# A nanobody against a PadR-family regulator

The target is a PadR N-terminal domain-containing transcription regulator from Bacteroidota, and the binder is a nanobody (VHH). Every structure and outcome here comes from computation, so treat each as a plausible estimate rather than a measurement.

Target sequence: MKNLGNLEETVLLLVMIMDEPYGYAIADEYMAQTGQQISISAIHTVLMRLEKKGLIETKMDGATESRGGRRKKVCIATPSGKAIIQSLKENRMKLWSQVQGL

Starting design: EVQLVESGGGLVQAGGSLRLSCAASGFTEPPPVMDWYRQAPGKQRVVVASILRGGTPFYSNSVKGRFTISRDNAKNTVYLQMNSLKPEDTAVYYCAALQFDPSGDLDQYWGQGTQVTVSS

Folding the sequences together gives this model.
């Protein structure tokens, strides 16, 4: 059964884990958590897909346009994003419960 | 053919209650996630509540404690009980379903929306 791509699911989980998830921070956390390289543009593409599906929303951090304090798009998982993650977890736990010999 | 049909919208005074229903048809099995969205005038459409096939609910902070989502899988119907309504709850409310396709992407299906107007 396929729901989200592996990358989309991982990024959505990171949004739920982190305090202030935004593009660069999510990319850094992805590499720290998985040991795999990822570009900022790949993260932004995934975030756009998640937002289009209603799984995250974004808000601008602050209302300033000051130099060096450029606004960040902070991501928050929506109720739908939380529901999808819980659904994926339940499906996997059901399969894990059938695995023997580990 | 998948169809989602909302009902139960209307005009209500602040502090009042409304119950929305969304009848789903054309699914071979109950969708894993059903959502209620709302879109206030001039605003983006946002998710206010979601519910798993098993009945576990999730809420946005703006409606938590006031709205209750529920579903009846036998009737393929999802409900939104809205209590303690405020003028800022005025919006078109949309039902949505998330269903897996064979290629592994989530497909999203939408109802036509039902208007909720809360007068002060």
């Amino acid at each position: 059964m396929k729901n989200l791509g592996n990358l989309e699911e991982t990024v959505l989980l990171l949004v739920m884990i982190m305090d202030e998830p935004y593009g660069y921070a999510i990319a850094d956390e992805y590499m720290a958590q998985t040991g795999q390289q990822i570009s900022i543009s790949a993260i932004h593409t995934v975030l756009m897909r998640l937002e289009k599906k209603g799984l995250i929303e974004t808000k601008m951090d602050g209302a300033t346009e000051s130099r060096g304090g450029r606004r960040k798009k902070v991501c928050i998982a929506t109720p739908s994003g939380k529901a999808i993650i819980q659904s994926l977890k339940e499906n996997r736990m059901k399969l894990w419960s059938q695995v023997q010999g580990l | 053919e998948v169809q989602l049909v909302e009902s139960g919208g209307g005009l209500v005074q602040a502090g009042g209650s409304l119950r929305l229903s969304c009848a789903a048809s054309g699914f071979t099995e109950p969708p894993p996630v059903m959502d209620w969205y709302r879109q206030a005038p001039g605003k983006q459409r946002v998710v206010v509540a979601s519910i798993l096939r098993g009945g576990t609910p999730f809420y946005s902070n703006s409606v938590k404690g006031r709205f209750t989502i529920s579903r009846d899988n036998a009737k393929n119907t999802v409900y939104l009980q809205m209590n303690s309504l405020k003028p800022e709850d005025t919006a078109v409310y949309y039902c949505a379903a998330l269903q897996f396709d064979p290629s592994g992407d989530l497909d999203q299906y939408w109802g036509q929306g039902t208007q909720v107007t809360v007068s002060s």

Numbering runs sequentially along each chain, without an antibody scheme. The nanobody sits on the target helix that includes P79 to S87. Framework residue V47 and CDR2 residue S50 meet the start of this helix, with S50 hydrogen bonding to the backbone of target S80. In CDR1, D35 also hydrogen bonds to S80, while V33 covers target A83 and I84. CDR2 residues F58 and L52 line the helix as far as target S87.

CDR3 reaches toward the neighbouring loops. Its L98 and L106 rest against target I84, L106 also meets target L4 and L55, F100 lies on target N3, and Q108 engages target K53. Each mutant is compared with the working design, the best one so far.

## 1. Y59->R and L98->T

Binder Y59, in CDR2, only grazes target P79, while L98 rests on target I84. The pair is predicted to weaken binding greatly, and no reliable pose emerges. Threonine may be too short and polar to replace the leucine, though the arginine could also contribute. Neither swap is kept.

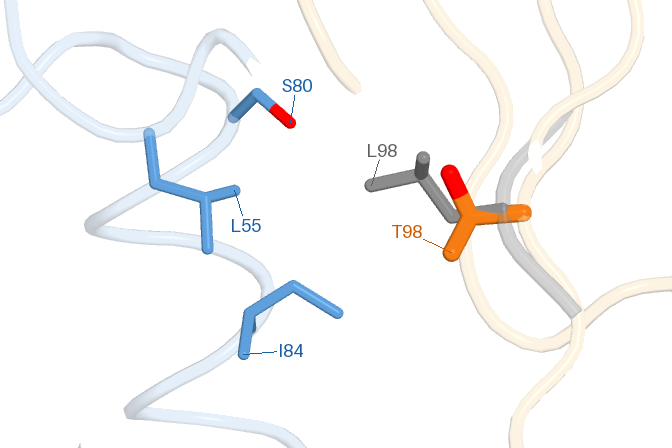
L98->T overlaid on the working design's pose near target L55, S80 and I84, with the old side chain gray, the new one orange and target residues blue. These views use one predicted model apiece and draw its polar contacts as dashes; the text counts only contacts that most of the models share.

## 2. S50->Y and Y59->M

Binder S50 sits against target P79 and bonds to the S80 backbone, whereas Y59 is peripheral. Predicted affinity decreases sharply, so both swaps are dropped. The mutant cannot be placed with confidence, plausibly because a tyrosine ring does not fit where serine approaches the helix so closely.

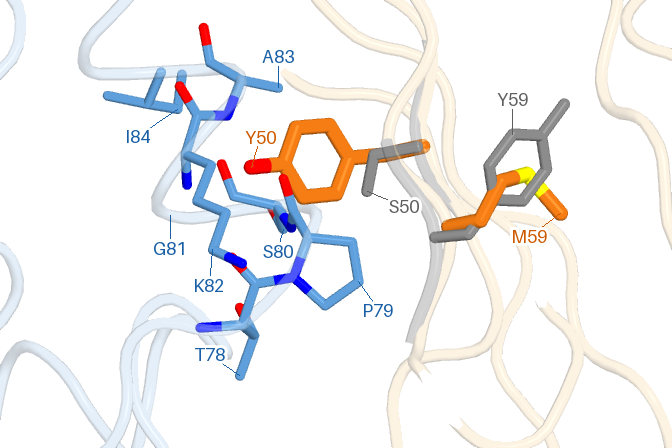
S50->Y and Y59->M overlaid on the working design's pose, beside target T78 to I84.

## 3. D105->E and D107->N

In CDR3, D105 scarcely reaches target K53, and D107 has no lasting contact. The modelled interface improves, and this mutant becomes the working design. E105 forms a salt bridge with K53, probably because its extra methylene brings the carboxylate within reach. N107 stays clear of the target, although its contribution cannot be separated. Binder L98 loses its packing against target I84.

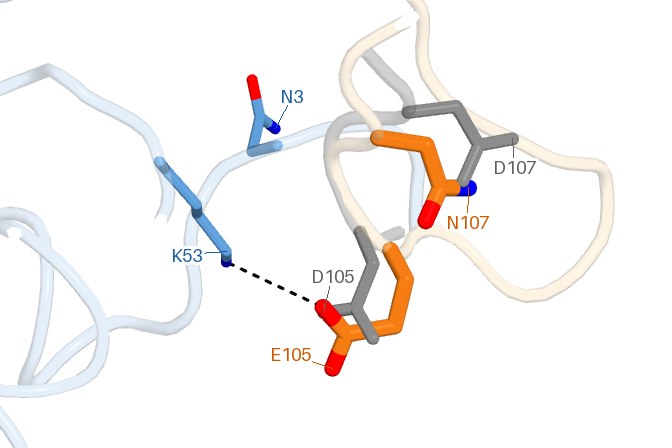
D105->E and D107->N, with target N3 and K53.

## 4. D35->L and L98->N

Binder D35 hydrogen bonds to target S80, and L98 now only brushes target K53, L55 and S80. These swaps are predicted to impair binding severely and are discarded. No dependable pose remains. Leucine cannot make the side-chain hydrogen bond, and asparagine makes a nonpolar position polar; either could explain the loss.

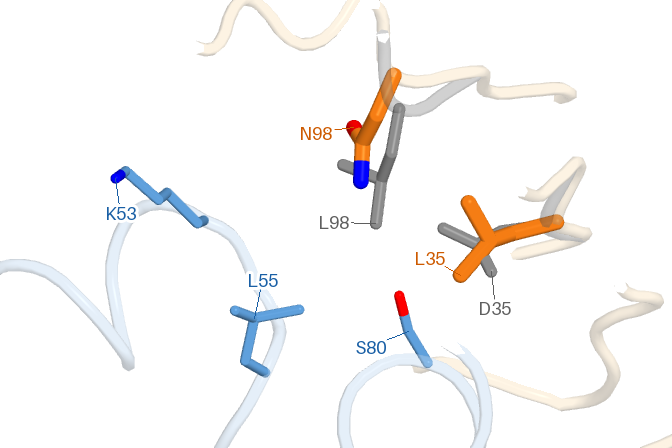
D35->L and L98->N overlaid on the working design's pose, near target K53, L55 and S80.

## 5. S103->H and L106->V

Within CDR3, S103 has no regular partner, while L106 spans target L4 and I84. The modelled interface deteriorates badly, and the working design stands. V106 keeps I84 but loses L4, and H103 finds no partner. Binder L98 and F100 gain packing on target I84 and L88, respectively, without compensating. Valine may be too short to bridge loop and helix.

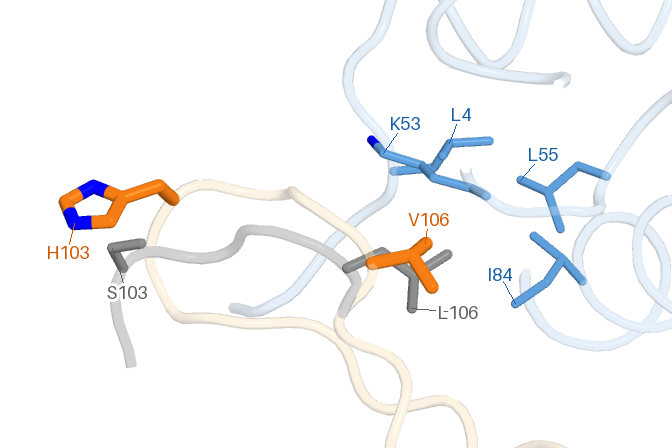
L106->V and S103->H, with target L4, K53, L55 and I84.

## 6. G54->S

Binder G54 lies in CDR2, with no persistent target contact. Predicted affinity is essentially unchanged, so glycine stays. The serine also makes no steady contact, although binder F100 picks up target I84. This position seems to tolerate a small side chain.

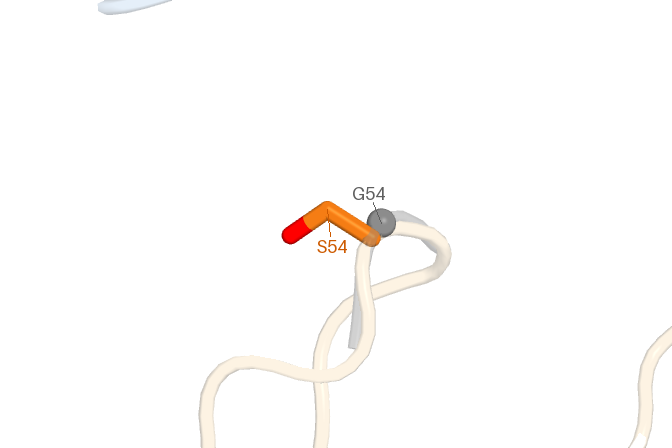
G54->S in the binder, with no target residue near enough to draw.

## 7. E29->Y and L98->H

CDR1 residue E29 does not engage the target, and L98 lightly touches target K53, L55 and S80. Predicted affinity decreases steeply, and neither swap is retained. Y29 remains unengaged, yet H98 bonds to the K53 backbone and packs against target L55 and I84. These added contacts do not explain the loss; burying a polar ring may cost more than they return.

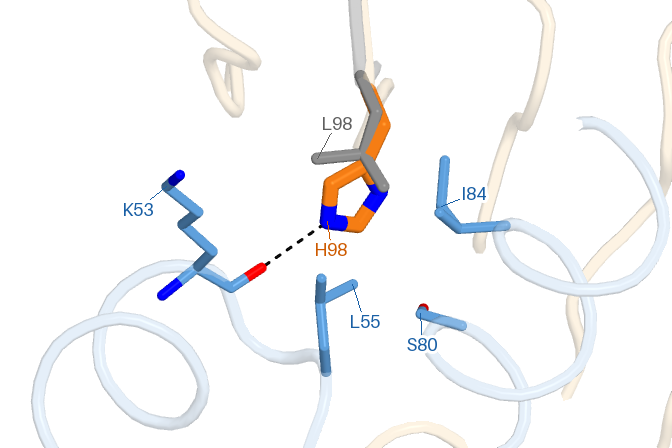
L98->H among target K53, L55, S80 and I84.

## 8. S50->F and Y59->H

Binder S50 holds the backbone of target S80 and lies against P79, which Y59 merely skims. The mutant is predicted to weaken binding drastically and is set aside. It has no trustworthy pose. Like tyrosine, phenylalanine probably crowds the helix, and it has no hydroxyl to offer.

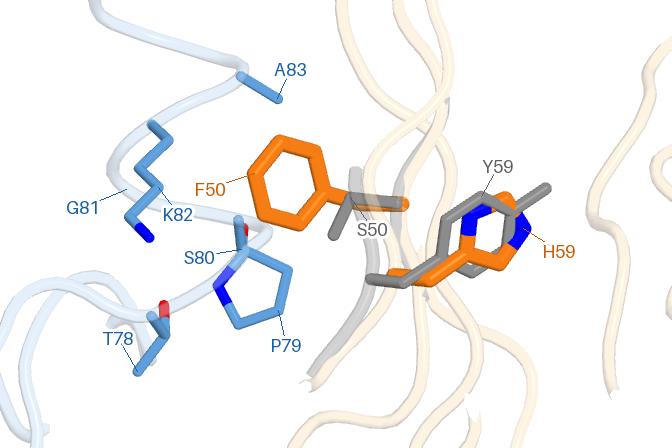
S50->F and Y59->H overlaid on the working design's pose, beside target T78 to A83.

## 9. S50->F and F100->L

The same serine, at target P79 and S80, changes along with binder F100, which now lies across target K2 and N3. Predicted affinity again decreases greatly, leaving the working design in place. No pose is convincing. The recurring F50 is the natural suspect, but the swap at 100 may add to the damage.

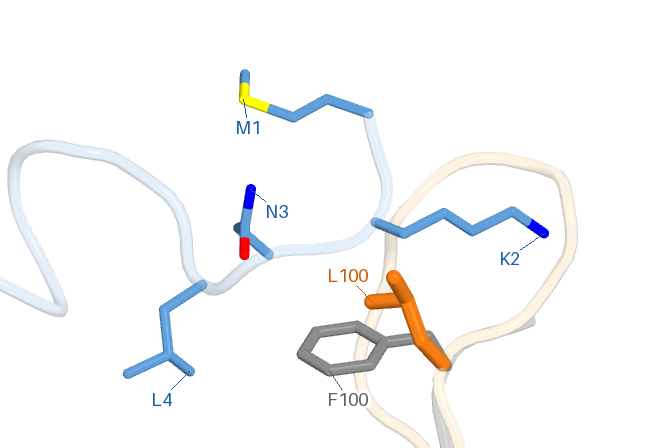
F100->L overlaid on the working design's pose, near target M1 to L4.

## 10. D35->N and R53->A

Binder D35 bonds to target S80, while CDR2 residue R53 has no stable contact. Together the swaps are predicted to strengthen binding, and both are carried forward. N35 keeps the bond, and A53 remains unengaged. Binder P32 settles onto target I84, Q108 stops packing against target K53, and E105 comes near the like-charged target E8. A neutral amide may be cheaper to bury than a carboxylate, but removing the arginine could matter too.

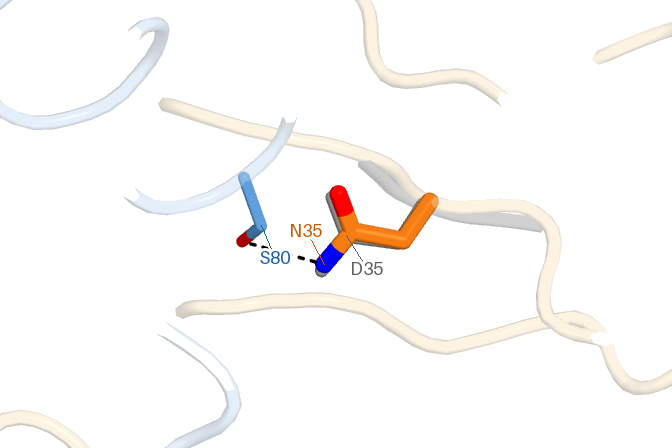
D35->N beside target S80.

## 11. N35->D and L52->I

Binder N35 bonds to target S80, and L52 covers target A83, Q86 and S87. The modelled interface holds about level, so the working design is unchanged. D35 preserves the bond, I52 loses Q86, and binder Q108 regains target K53. Both swaps may be nearly neutral, or their effects may cancel.

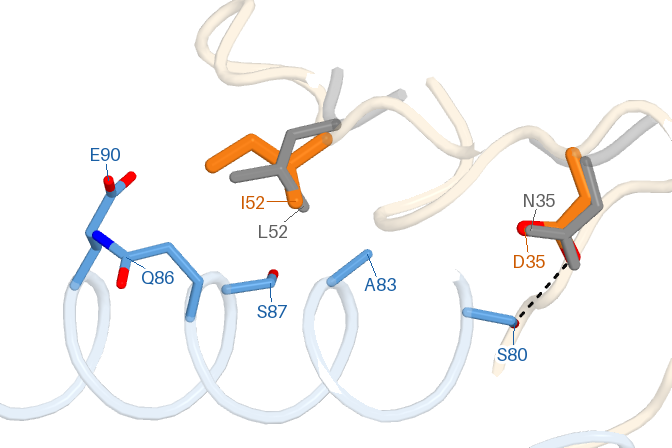
L52->I and N35->D, with target S80, A83, Q86, S87 and E90.

## 12. L52->T

Here binder L52, lying over target A83, Q86 and S87, changes alone. Predicted affinity increases, and T52 joins the working design. Threonine keeps the same partners, while binder T56 now packs against Q86. A compact, partly polar side chain probably suits this rather polar stretch of helix and lets CDR2 settle closer.

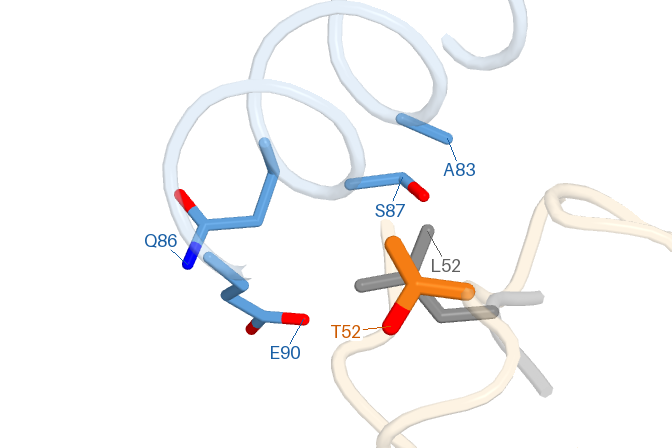
L52->T, with target A83, Q86, S87 and E90.

## 13. N35->S and T52->Q

Binder N35 supplies a hydrogen bond to target S80, and T52 meets target A83, Q86 and S87. The combination is predicted to impair binding and is not adopted. S35 hardly reaches S80. Q52 bonds to the A83 backbone, but both it and binder T56 lose their packing on Q86. New framework contacts with target E57 suggest a shifted fit, perhaps because one side chain is too short and the other too long.

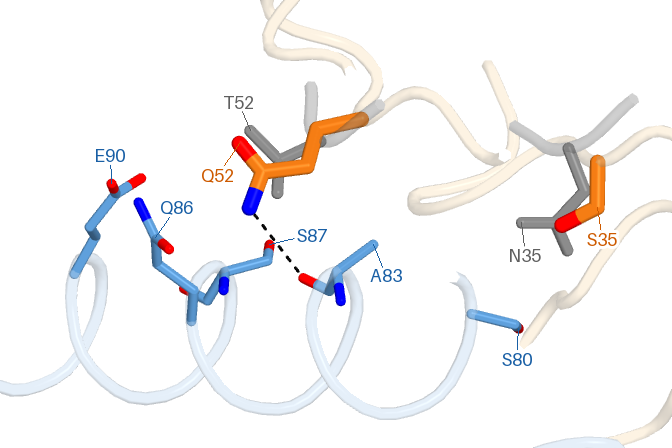
T52->Q and N35->S, with target S80, A83, Q86, S87 and E90.

## 14. P32->V and F100->Y

CDR1 residue P32 rests on target I84, and F100 on target K2 and N3. The modelled interface deteriorates, so both residues stay. V32 only skims the helix, and Y100 leaves the N-terminal loop for a faint contact with target L88. Binder L98 regains I84 and E105 moves away from target E8, but the lost packing apparently matters more.

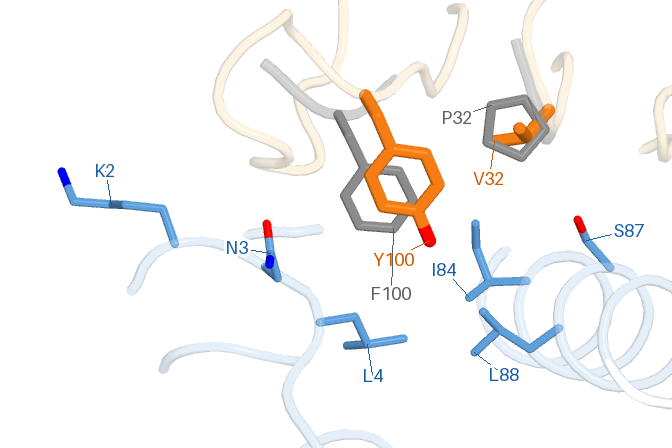
F100->Y and P32->V, with target K2, N3, I84 and L88.

## 15. S50->K and F100->P

Binder S50 fits against target P79 and S80, while F100 covers target K2 and N3. A large decrease in predicted affinity rules this mutant out. Its placement is uncertain. Lysine probably forces length and charge into a tight space, while proline removes the aromatic ring and may distort CDR3.

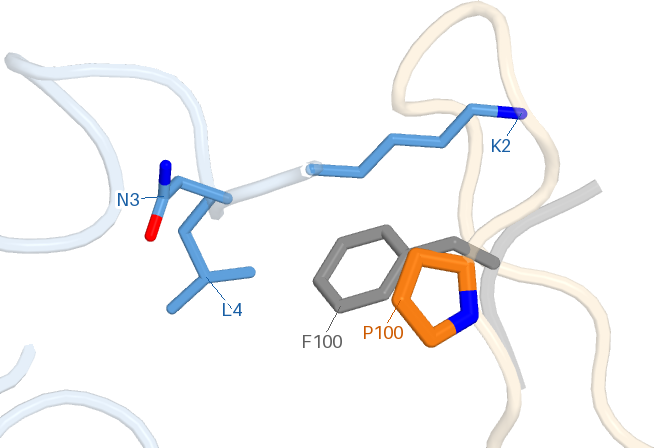
F100->P overlaid on the working design's pose, near target K2, N3 and L4.

## 16. P102->W

In CDR3, P102 makes a backbone hydrogen bond to target K2. Predicted affinity hardly moves, and proline is retained. W102 only brushes K2, suggesting that the bond is dispensable or offset, and that the large ring finds little to grip.

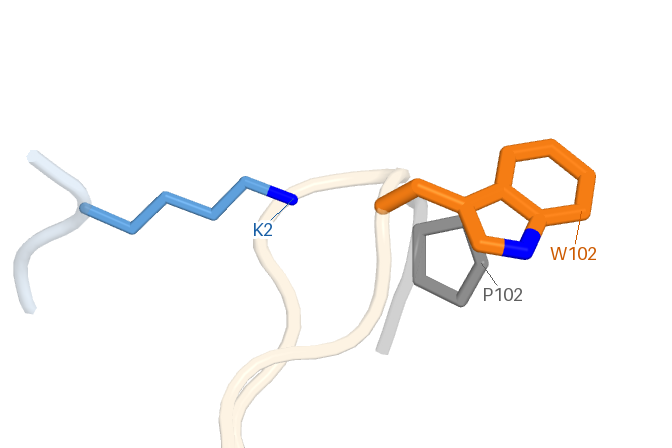
P102->W beside target K2.

## 17. L98->V and F100->L

Binder L98 sits loosely by target K53, L55 and S80, and F100 lies on target K2 and N3. These swaps are predicted to weaken binding greatly, and neither is kept. V98 makes only glancing contacts, and L100 holds N3 but loses K2. Binder D101 also loses its backbone bond to K2, and P32 its packing on target I84. Smaller side chains may support the loops less well, even when they remain hydrophobic.

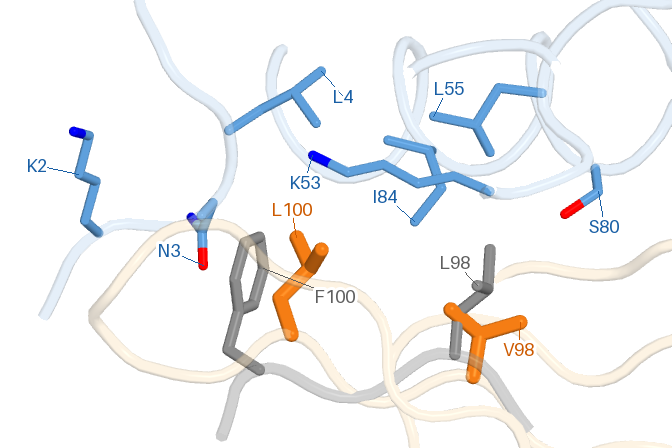
F100->L and L98->V, with target K2, N3, K53, L55, S80 and I84.

## 18. V33->K and N35->Q

Binder V33 covers target A83 and I84, next to the bond between N35 and target S80. The mutant is predicted to impair binding severely and is dropped. No credible pose results. Lysine would put a charge on a nonpolar patch, and glutamine may overshoot the serine.

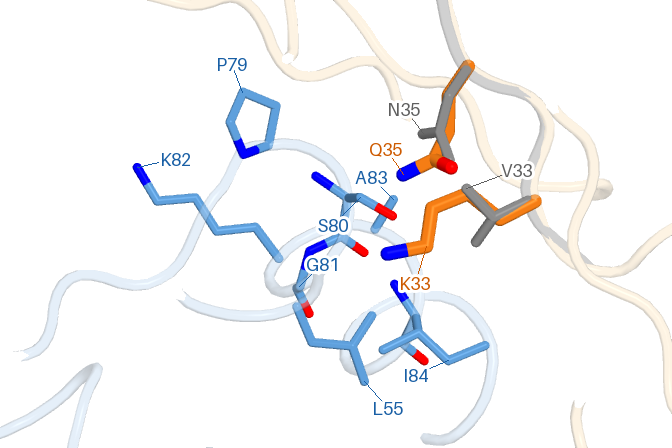
V33->K and N35->Q overlaid on the working design's pose, near target L55 and P79 to I84.

## 19. P102->I and L106->V

Binder P102 has its backbone bond to target K2, and L106 links target L4 and I84. Predicted affinity decreases, and the working design stands. I102 scarcely meets K2. V106 touches target L4 and K53 but loses I84, while binder F100 gains L4. As in mutant 5, valine fails to span L4 and I84. Since position 102 tolerates tryptophan, V106 is the likelier cause, though it is never tested alone.

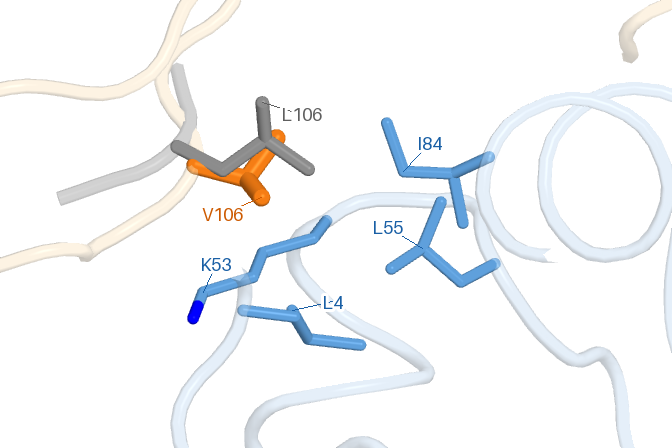
L106->V, with target L4, K53, L55 and I84.

## The final design and what the target wants

The best design overall is mutant 12, which carries D35->N, L52->T, R53->A, D105->E and D107->N. It is predicted to bind far better than the start, with a confidently modelled interface.

Final design: EVQLVESGGGLVQAGGSLRLSCAASGFTEPPPVMNWYRQAPGKQRVVVASITAGGTPFYSNSVKGRFTISRDNAKNTVYLQMNSLKPEDTAVYYCAALQFDPSGELNQYWGQGTQVTVSS

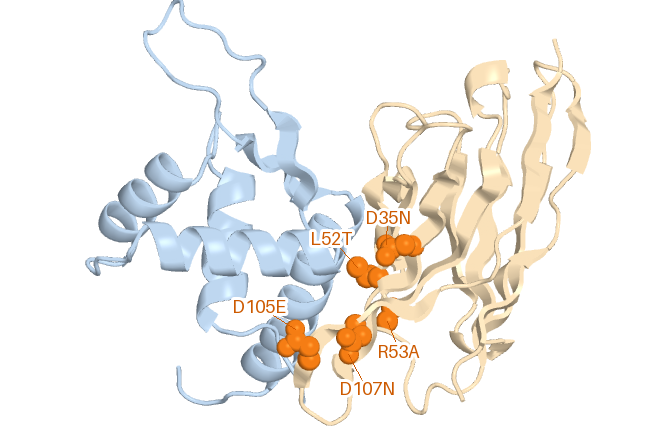
The whole final complex, with the target pale blue, the binder pale orange and side chains that differ from the start as orange spheres.

The predictions favor a close fit along the target helix. Binder P32 and V33 provide nonpolar cover for the target's A83 and I84 patch, while V47 and F58 flank target P79. Position 50 appears to need a small hydrogen-bonding residue such as serine. At 35, asparagine or aspartate reaches target S80. Threonine at 52 is the one predicted gain traced to a single swap, and nearby T56 meets target Q86 and hydrogen bonds to target E90.

In CDR3, the predictions favor phenylalanine at 100 for target K2 and N3, glutamate at 105 for target K53, and leucine at 106 to span target L4 and I84. Leucine at 98 also seems important despite its light contacts. Binder positions 54 and 102 tolerate the single swaps tried, without benefit.

Most of the evidence comes from paired swaps, but the predictions argue against bulk at binder position 50, charge at 33, smaller or polar residues at 98, a shorter side chain at 106, and replacing the phenylalanine at 100.